Side-chain preferences of an antibody Fv against a Lysobacter DUF4189 protein

A surface that mixes charged, aromatic and aliphatic groups is chemically awkward to bind, because a partner must cover the nonpolar parts while compensating the polar ones for the water they lose. The site considered here, on a DUF4189 domain-containing protein from Lysobacter, spreads such a mixture across helix, strands and loops. All structures and binding outcomes below are computed, not measured, and may be mistaken.

The target sequence is: MRRYRRRFFLFLLCASTQASGEGKCPEGYYQAPGPEQGVINCLPRSTSTDNTEPQDGGPRWASRWGAIAFDYGVSNVGLGIAVASSSKRRAKSAALADCRAKGGLDCRVNLIYDNQCAVVIAATGYSRAHGGATTEIAAQRGMELCKAEGFDNCQVYYKACSLPEQIQ

The starting antibody Fv is: VH: QVQLVQSGAEVKKPGSSVKVSCKASGYTFTNHPISWVRQAPGQGLEWMGRINPNSGGTNYAQKFQGRVTITADKSTSTAYMELSSLRSEDTAVYYCARFNPVVGPEADKHYWGQGTTVTVSS VL: QSVLTQPPSASGTPGQRVTISCSGSSSNIGFLEVNWYQQLPGTAPKLLIYDSSNRPRGVPDRFSGSKSGTSASLAISGLQSEDEADYYCAAVDVSLKAYVFGGGIKLTVL

Numbering runs sequentially along each chain and follows no antibody scheme. Each design is made from, and compared with, the parent, meaning the best-ranked sequence up to that point.

The first design, heavy-chain Val103→Pro in CDR-H3, ranks about level with the starting Fv. Valine rests against target Ser127, whereas proline, in a shifted pose, meets target Phe70 and Arg128. The exchange brings no evident advantage, and valine stays.

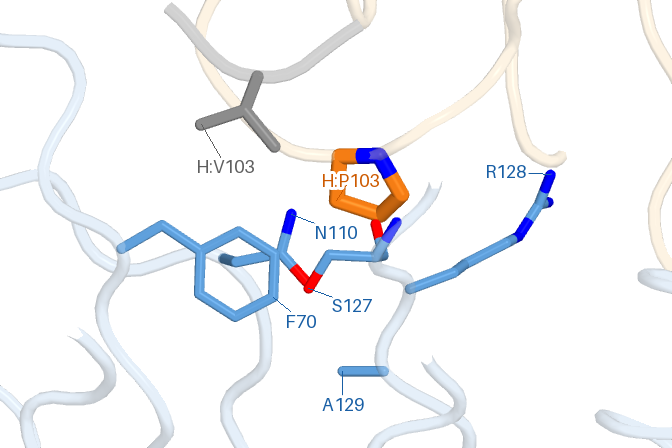
Heavy-chain Val103→Pro near target Phe70, Ser127 and Arg128, with the parent laid onto the new pose, the old side chain in gray, the new one in orange and target residues in blue. Dashes in these pictures mark polar contacts in a single prediction; a bond that most other predictions lack is treated as absent in the text.

Combining light-chain Asn54→Tyr, Arg57→Leu and Val94→His also leaves the ranking essentially unchanged. Tyr54 loses asparagine's hydrogen bond to the backbone of target Asn110. Leu57 gives up a salt bridge to target Asp106 and a hydrogen bond to the backbone of target Tyr72, but it also removes a positive charge from beside target Arg108. His94 lies against target Glu144, which valine only grazes. Gains and losses may cancel, and none of these substitutions is kept.

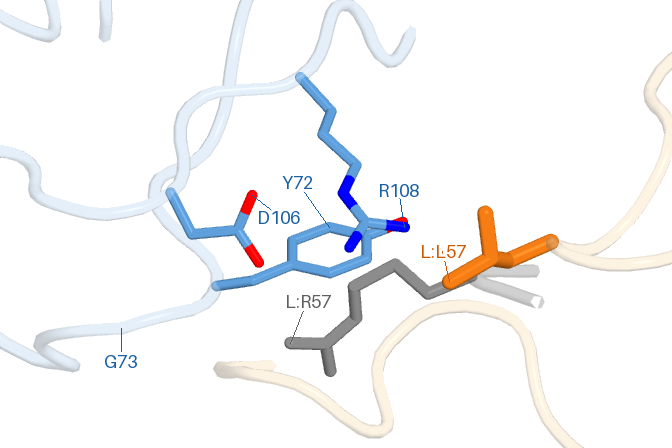
Light-chain Arg57→Leu near target Tyr72, Asp106 and Arg108.

Heavy-chain Pro101→Phe with Val103→Thr is predicted to stabilize the complex, and this design becomes the parent. Each position keeps its partner, target Arg128 and Ser127 respectively, so the contacts do little to explain the gain. An aromatic ring could offer arginine a broader surface, and removing proline could relax the loop, but the two substitutions are not tested separately here.

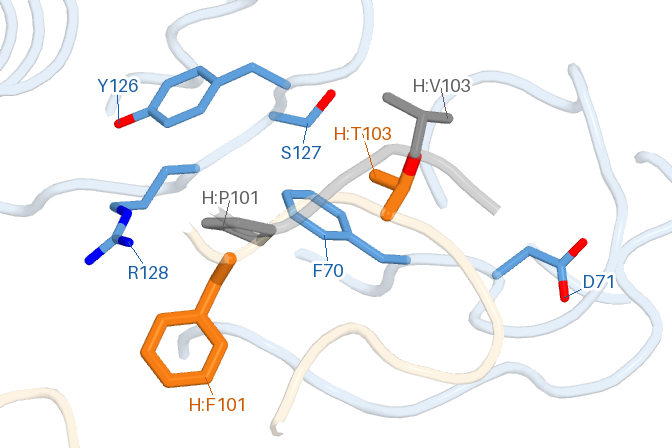
Heavy-chain Pro101→Phe and Val103→Thr beside target Phe70, Tyr126, Ser127 and Arg128.

Light-chain Phe31→Glu, in CDR-L1, ranks worse. Phenylalanine covers target Gln140, Arg141 and Glu144, and its backbone hydrogen-bonds to Arg141. Glutamate might be expected to pair with that arginine, but the pose shifts and it scarcely reaches it. Lost packing against the helix probably accounts for the decline, and phenylalanine is retained.

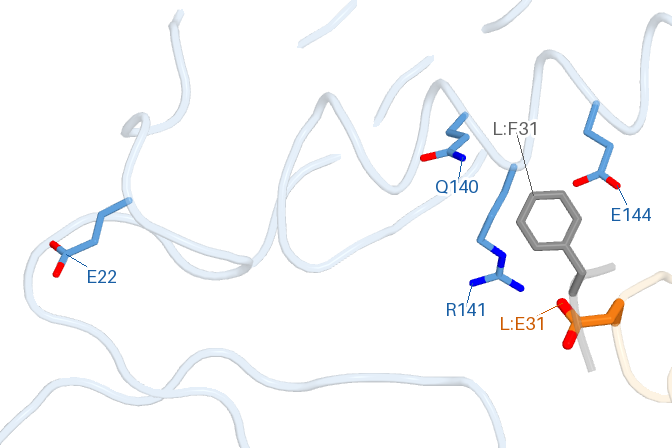
Light-chain Phe31→Glu near target Gln140, Arg141 and Glu144.

Heavy-chain Arg50→Lys, in CDR-H2, is predicted to destabilize the complex. Arginine hydrogen-bonds to the backbone of target Ala148 and Glu149, while lysine keeps only the bond to Ala148 and no longer lies against Gly150. The pose shifts, with gains and losses elsewhere. Positive charge alone seems unable to replace the branched array of donors in the guanidinium group, and arginine stays.

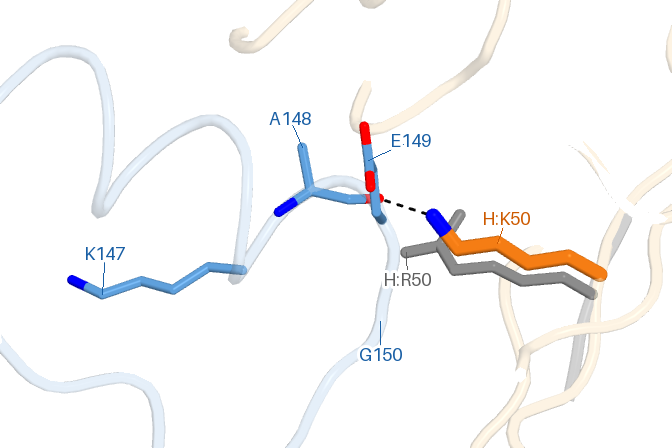
Heavy-chain Arg50→Lys beside target Ala148, Glu149 and Gly150.

The design with heavy-chain Asn100→Arg and Pro105→Ile ranks worse and is set aside. Asn100 hydrogen-bonds to target Glu149 and fits against target Phe151. Arginine forms a salt bridge with that glutamate, but loses the packing and brings its charge close to target Arg128. Ile105 reaches target Tyr72 and Arg108, where proline makes only glancing contact with the target. Repulsion at position 100 is a plausible cause, although either substitution could be responsible.

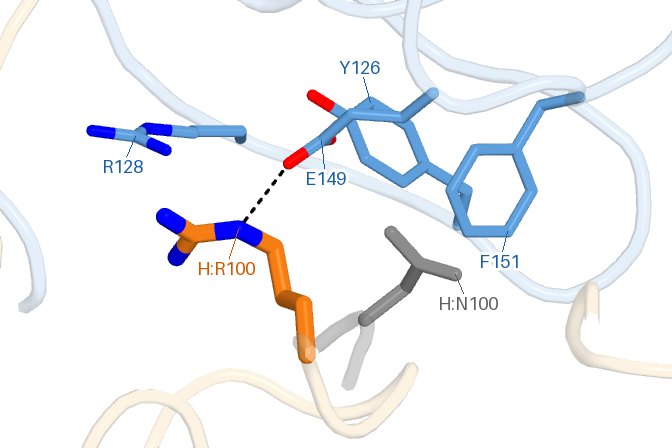
Heavy-chain Asn100→Arg among target Arg128, Glu149 and Phe151.

Heavy-chain Arg50→Glu with Asn52→Tyr ranks far worse and is not kept. In the parent, these residues hydrogen-bond to the target backbone from Ala148 to Gly150 and to target Asp152. The variant cannot be placed reliably, so its contacts are unknown. Glutamate cannot donate arginine's hydrogen bonds and would face an acidic region, and tyrosine may be too bulky, but both explanations are conjecture.

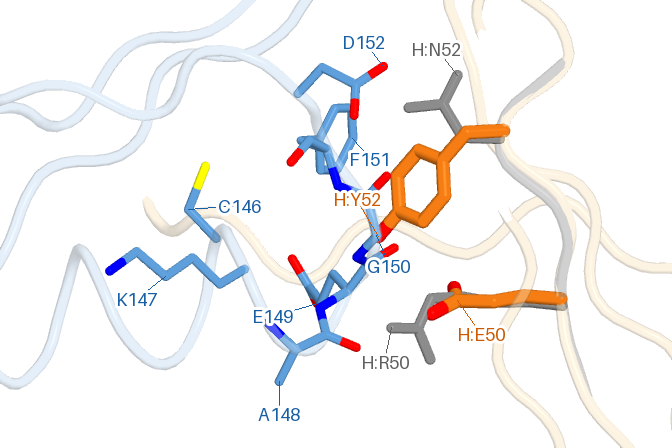
Heavy-chain Arg50→Glu and Asn52→Tyr, laid onto the parent's pose, near target Ala148, Glu149, Gly150 and Asp152.

Heavy-chain Asn52→Gln and Val102→Ser, together with light-chain Val92→Thr, are predicted to stabilize the complex, and all three pass into the new parent. Ser102 keeps valine's contact with target Tyr126 and adds a hydrogen bond to the backbone of target Ser127. Thr92 remains on target Leu145, extends to Ala148 and hydrogen-bonds to Glu149. Gln52, by contrast, loses asparagine's hydrogen bonds. In the shifted pose, the backbone of heavy-chain Phe101 also bonds to target Arg128. The small hydroxyl side chains may help by adding polar contacts without sacrificing packing, though the gain belongs to the set.

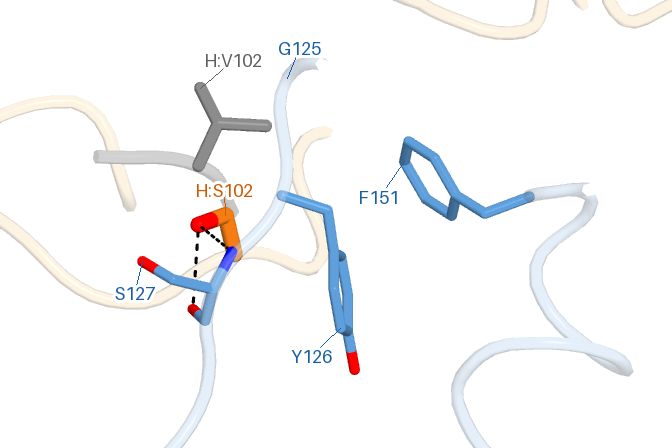
Heavy-chain Val102→Ser beside target Tyr126 and Ser127.

Heavy-chain Gly104→Trp with light-chain Glu33→Gln and Lys97→Tyr makes no appreciable difference to the ranking. Tryptophan covers target Phe70, Tyr72 and Ser127 but forfeits glycine's backbone hydrogen bond to Tyr72. Tyr97 adds contact with target Lys147, and position 33 remains marginal. Elsewhere, light-chain Thr92 loses its bond to target Glu149. The added packing may merely offset the lost hydrogen bonds, and the parent stands.

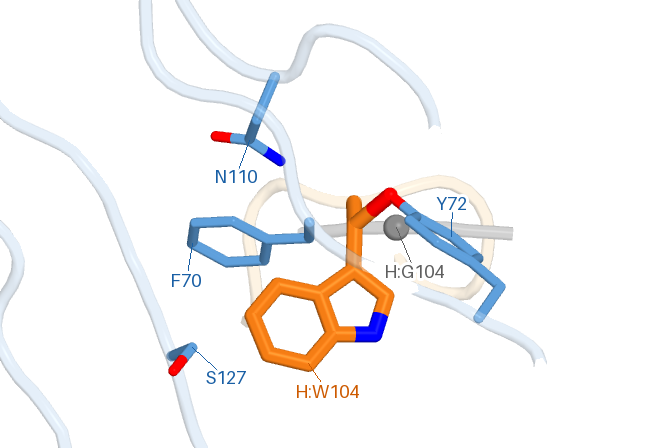
Heavy-chain Gly104→Trp near target Phe70, Tyr72 and Ser127.

Heavy-chain Thr103→Val, a return to the starting residue, ranks far better and is carried forward. Threonine hydrogen-bonds to target Asn110 and to the backbone of target Ser127. Valine gives up these bonds, preserves the main-chain pairing with Ser127, and settles against target Phe70 and Tyr72. As the two side chains are similar in size, the result suggests that this aromatic patch prefers a methyl group to a hydroxyl. It also hints that heavy-chain Phe101 drove the earlier paired gain, although the surrounding sequence has since changed.

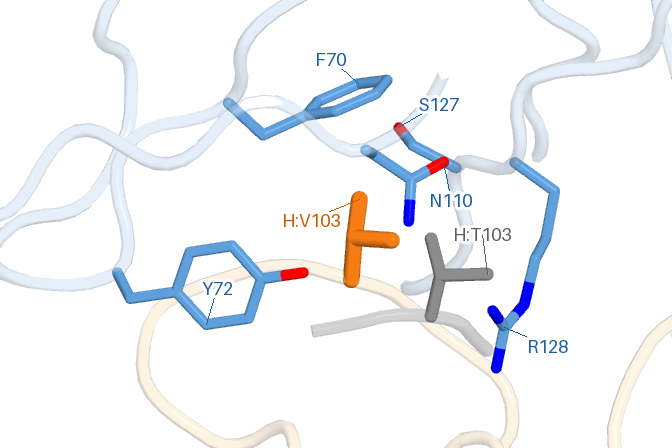
Heavy-chain Thr103→Val among target Phe70, Tyr72, Asn110 and Ser127.

Light-chain Asp51→Glu, in CDR-L2, ranks on a par with the parent. Aspartate forms a salt bridge with target Arg128, whereas the longer glutamate hydrogen-bonds to target Tyr72 and Asn110. The two arrangements appear comparable in value, and aspartate remains.

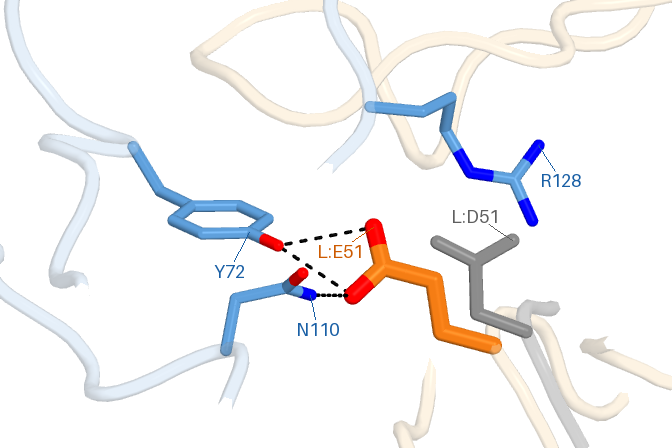
Light-chain Asp51→Glu near target Tyr72, Asn110 and Arg128.

Heavy-chain Pro105→Val with light-chain Leu32→Lys and Thr92→Val is predicted to destabilize the complex and is not adopted. Val105 and Lys32 keep their predecessors' contacts and add hydrogen bonds to the backbone of target Asp71 and Ala129, respectively. However, Val92 cannot hydrogen-bond to target Glu149, and heavy-chain Val103 parts from target Tyr72. These losses, or the placement of lysine against target Arg128 and Leu145, may outweigh the new bonds.

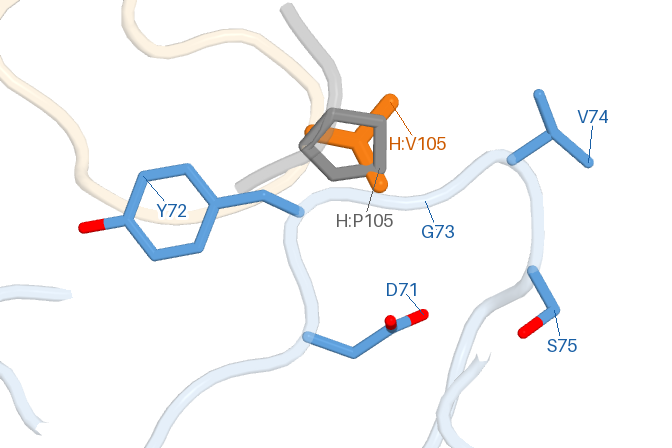
Heavy-chain Pro105→Val beside target Asp71, Tyr72, Gly73 and Val74.

With heavy-chain Ser102→Pro, the design ranks far worse, so serine is kept. Proline loses both the packing against target Tyr126 and the bond to target Ser127, and only brushes Gly125. Its neighbors, heavy-chain Phe101 and Val103, also lose their backbone hydrogen bonds to target Arg128 and Ser127. Proline restricts the main chain and lacks an amide hydrogen, which probably prevents this segment from lying along the target strand.

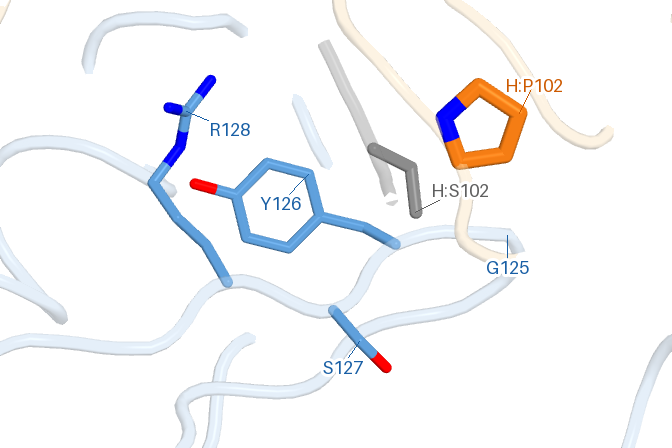
Heavy-chain Ser102→Pro alongside target Gly125, Tyr126, Ser127 and Arg128.

Light-chain Val94→Lys, in CDR-L3, ranks worse. Valine touches target Glu144 and Leu145, while lysine keeps only Glu144 and forms no salt bridge with it. Several heavy-chain contacts also lapse, including that of Val103 with target Tyr72. Nonpolar packing seems to be lost without electrostatic compensation, and valine is retained.

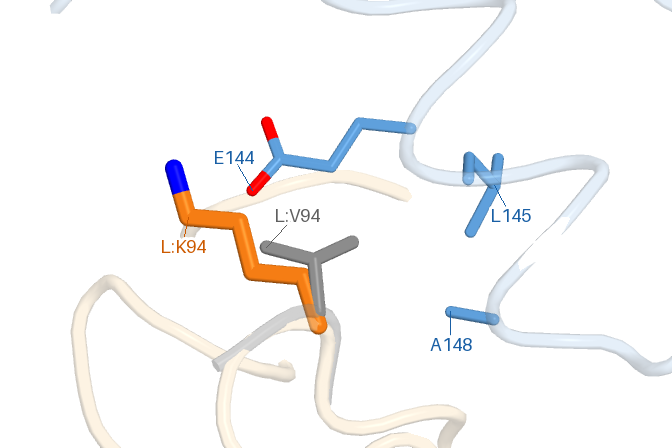
Light-chain Val94→Lys near target Glu144, Leu145 and Ala148.

The best design overall is the one produced by heavy-chain Thr103→Val. It differs from the start by heavy-chain Asn52→Gln, Pro101→Phe and Val102→Ser and by light-chain Val92→Thr. It ranks far better than the starting Fv, and its interface is predicted with confidence.

Its sequence is: VH: QVQLVQSGAEVKKPGSSVKVSCKASGYTFTNHPISWVRQAPGQGLEWMGRIQPNSGGTNYAQKFQGRVTITADKSTSTAYMELSSLRSEDTAVYYCARFNFSVGPEADKHYWGQGTTVTVSS VL: QSVLTQPPSASGTPGQRVTISCSGSSSNIGFLEVNWYQQLPGTAPKLLIYDSSNRPRGVPDRFSGSKSGTSASLAISGLQSEDEADYYCAATDVSLKAYVFGGGIKLTVL

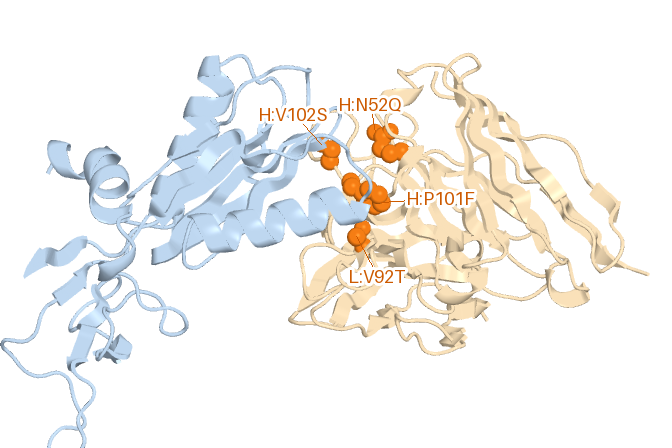
The whole final complex, with the target in pale blue, the Fv in pale orange and the side chains that differ from the start as orange spheres.

The predictions favor a CDR-H3 that lies along the target strand from Tyr126 to Arg128 and bonds to it through the main chain. In the best arrangement, heavy-chain position 101 is aromatic, position 102 is a small hydrogen-bonding serine, and position 103 is a nonpolar valine against target Phe70 and Tyr72. Heavy-chain position 50 favors arginine, which engages the target backbone at the end of the helix. In the light chain, the helix is best met by an aromatic residue at 31 and, on less direct evidence, by leucine at 32 and threonine at 92. Valine suits light-chain position 94, and either acidic residue serves at 51.

The predictions disfavor proline at heavy-chain 102, replacement of heavy-chain Arg50 even by lysine, and the exchange of packing for charge at light-chain 31 or 94. Extra bulk or an extra hydrogen bond does not reliably improve predicted binding, and seems worth adding only where the strand pairing and the nonpolar contacts survive.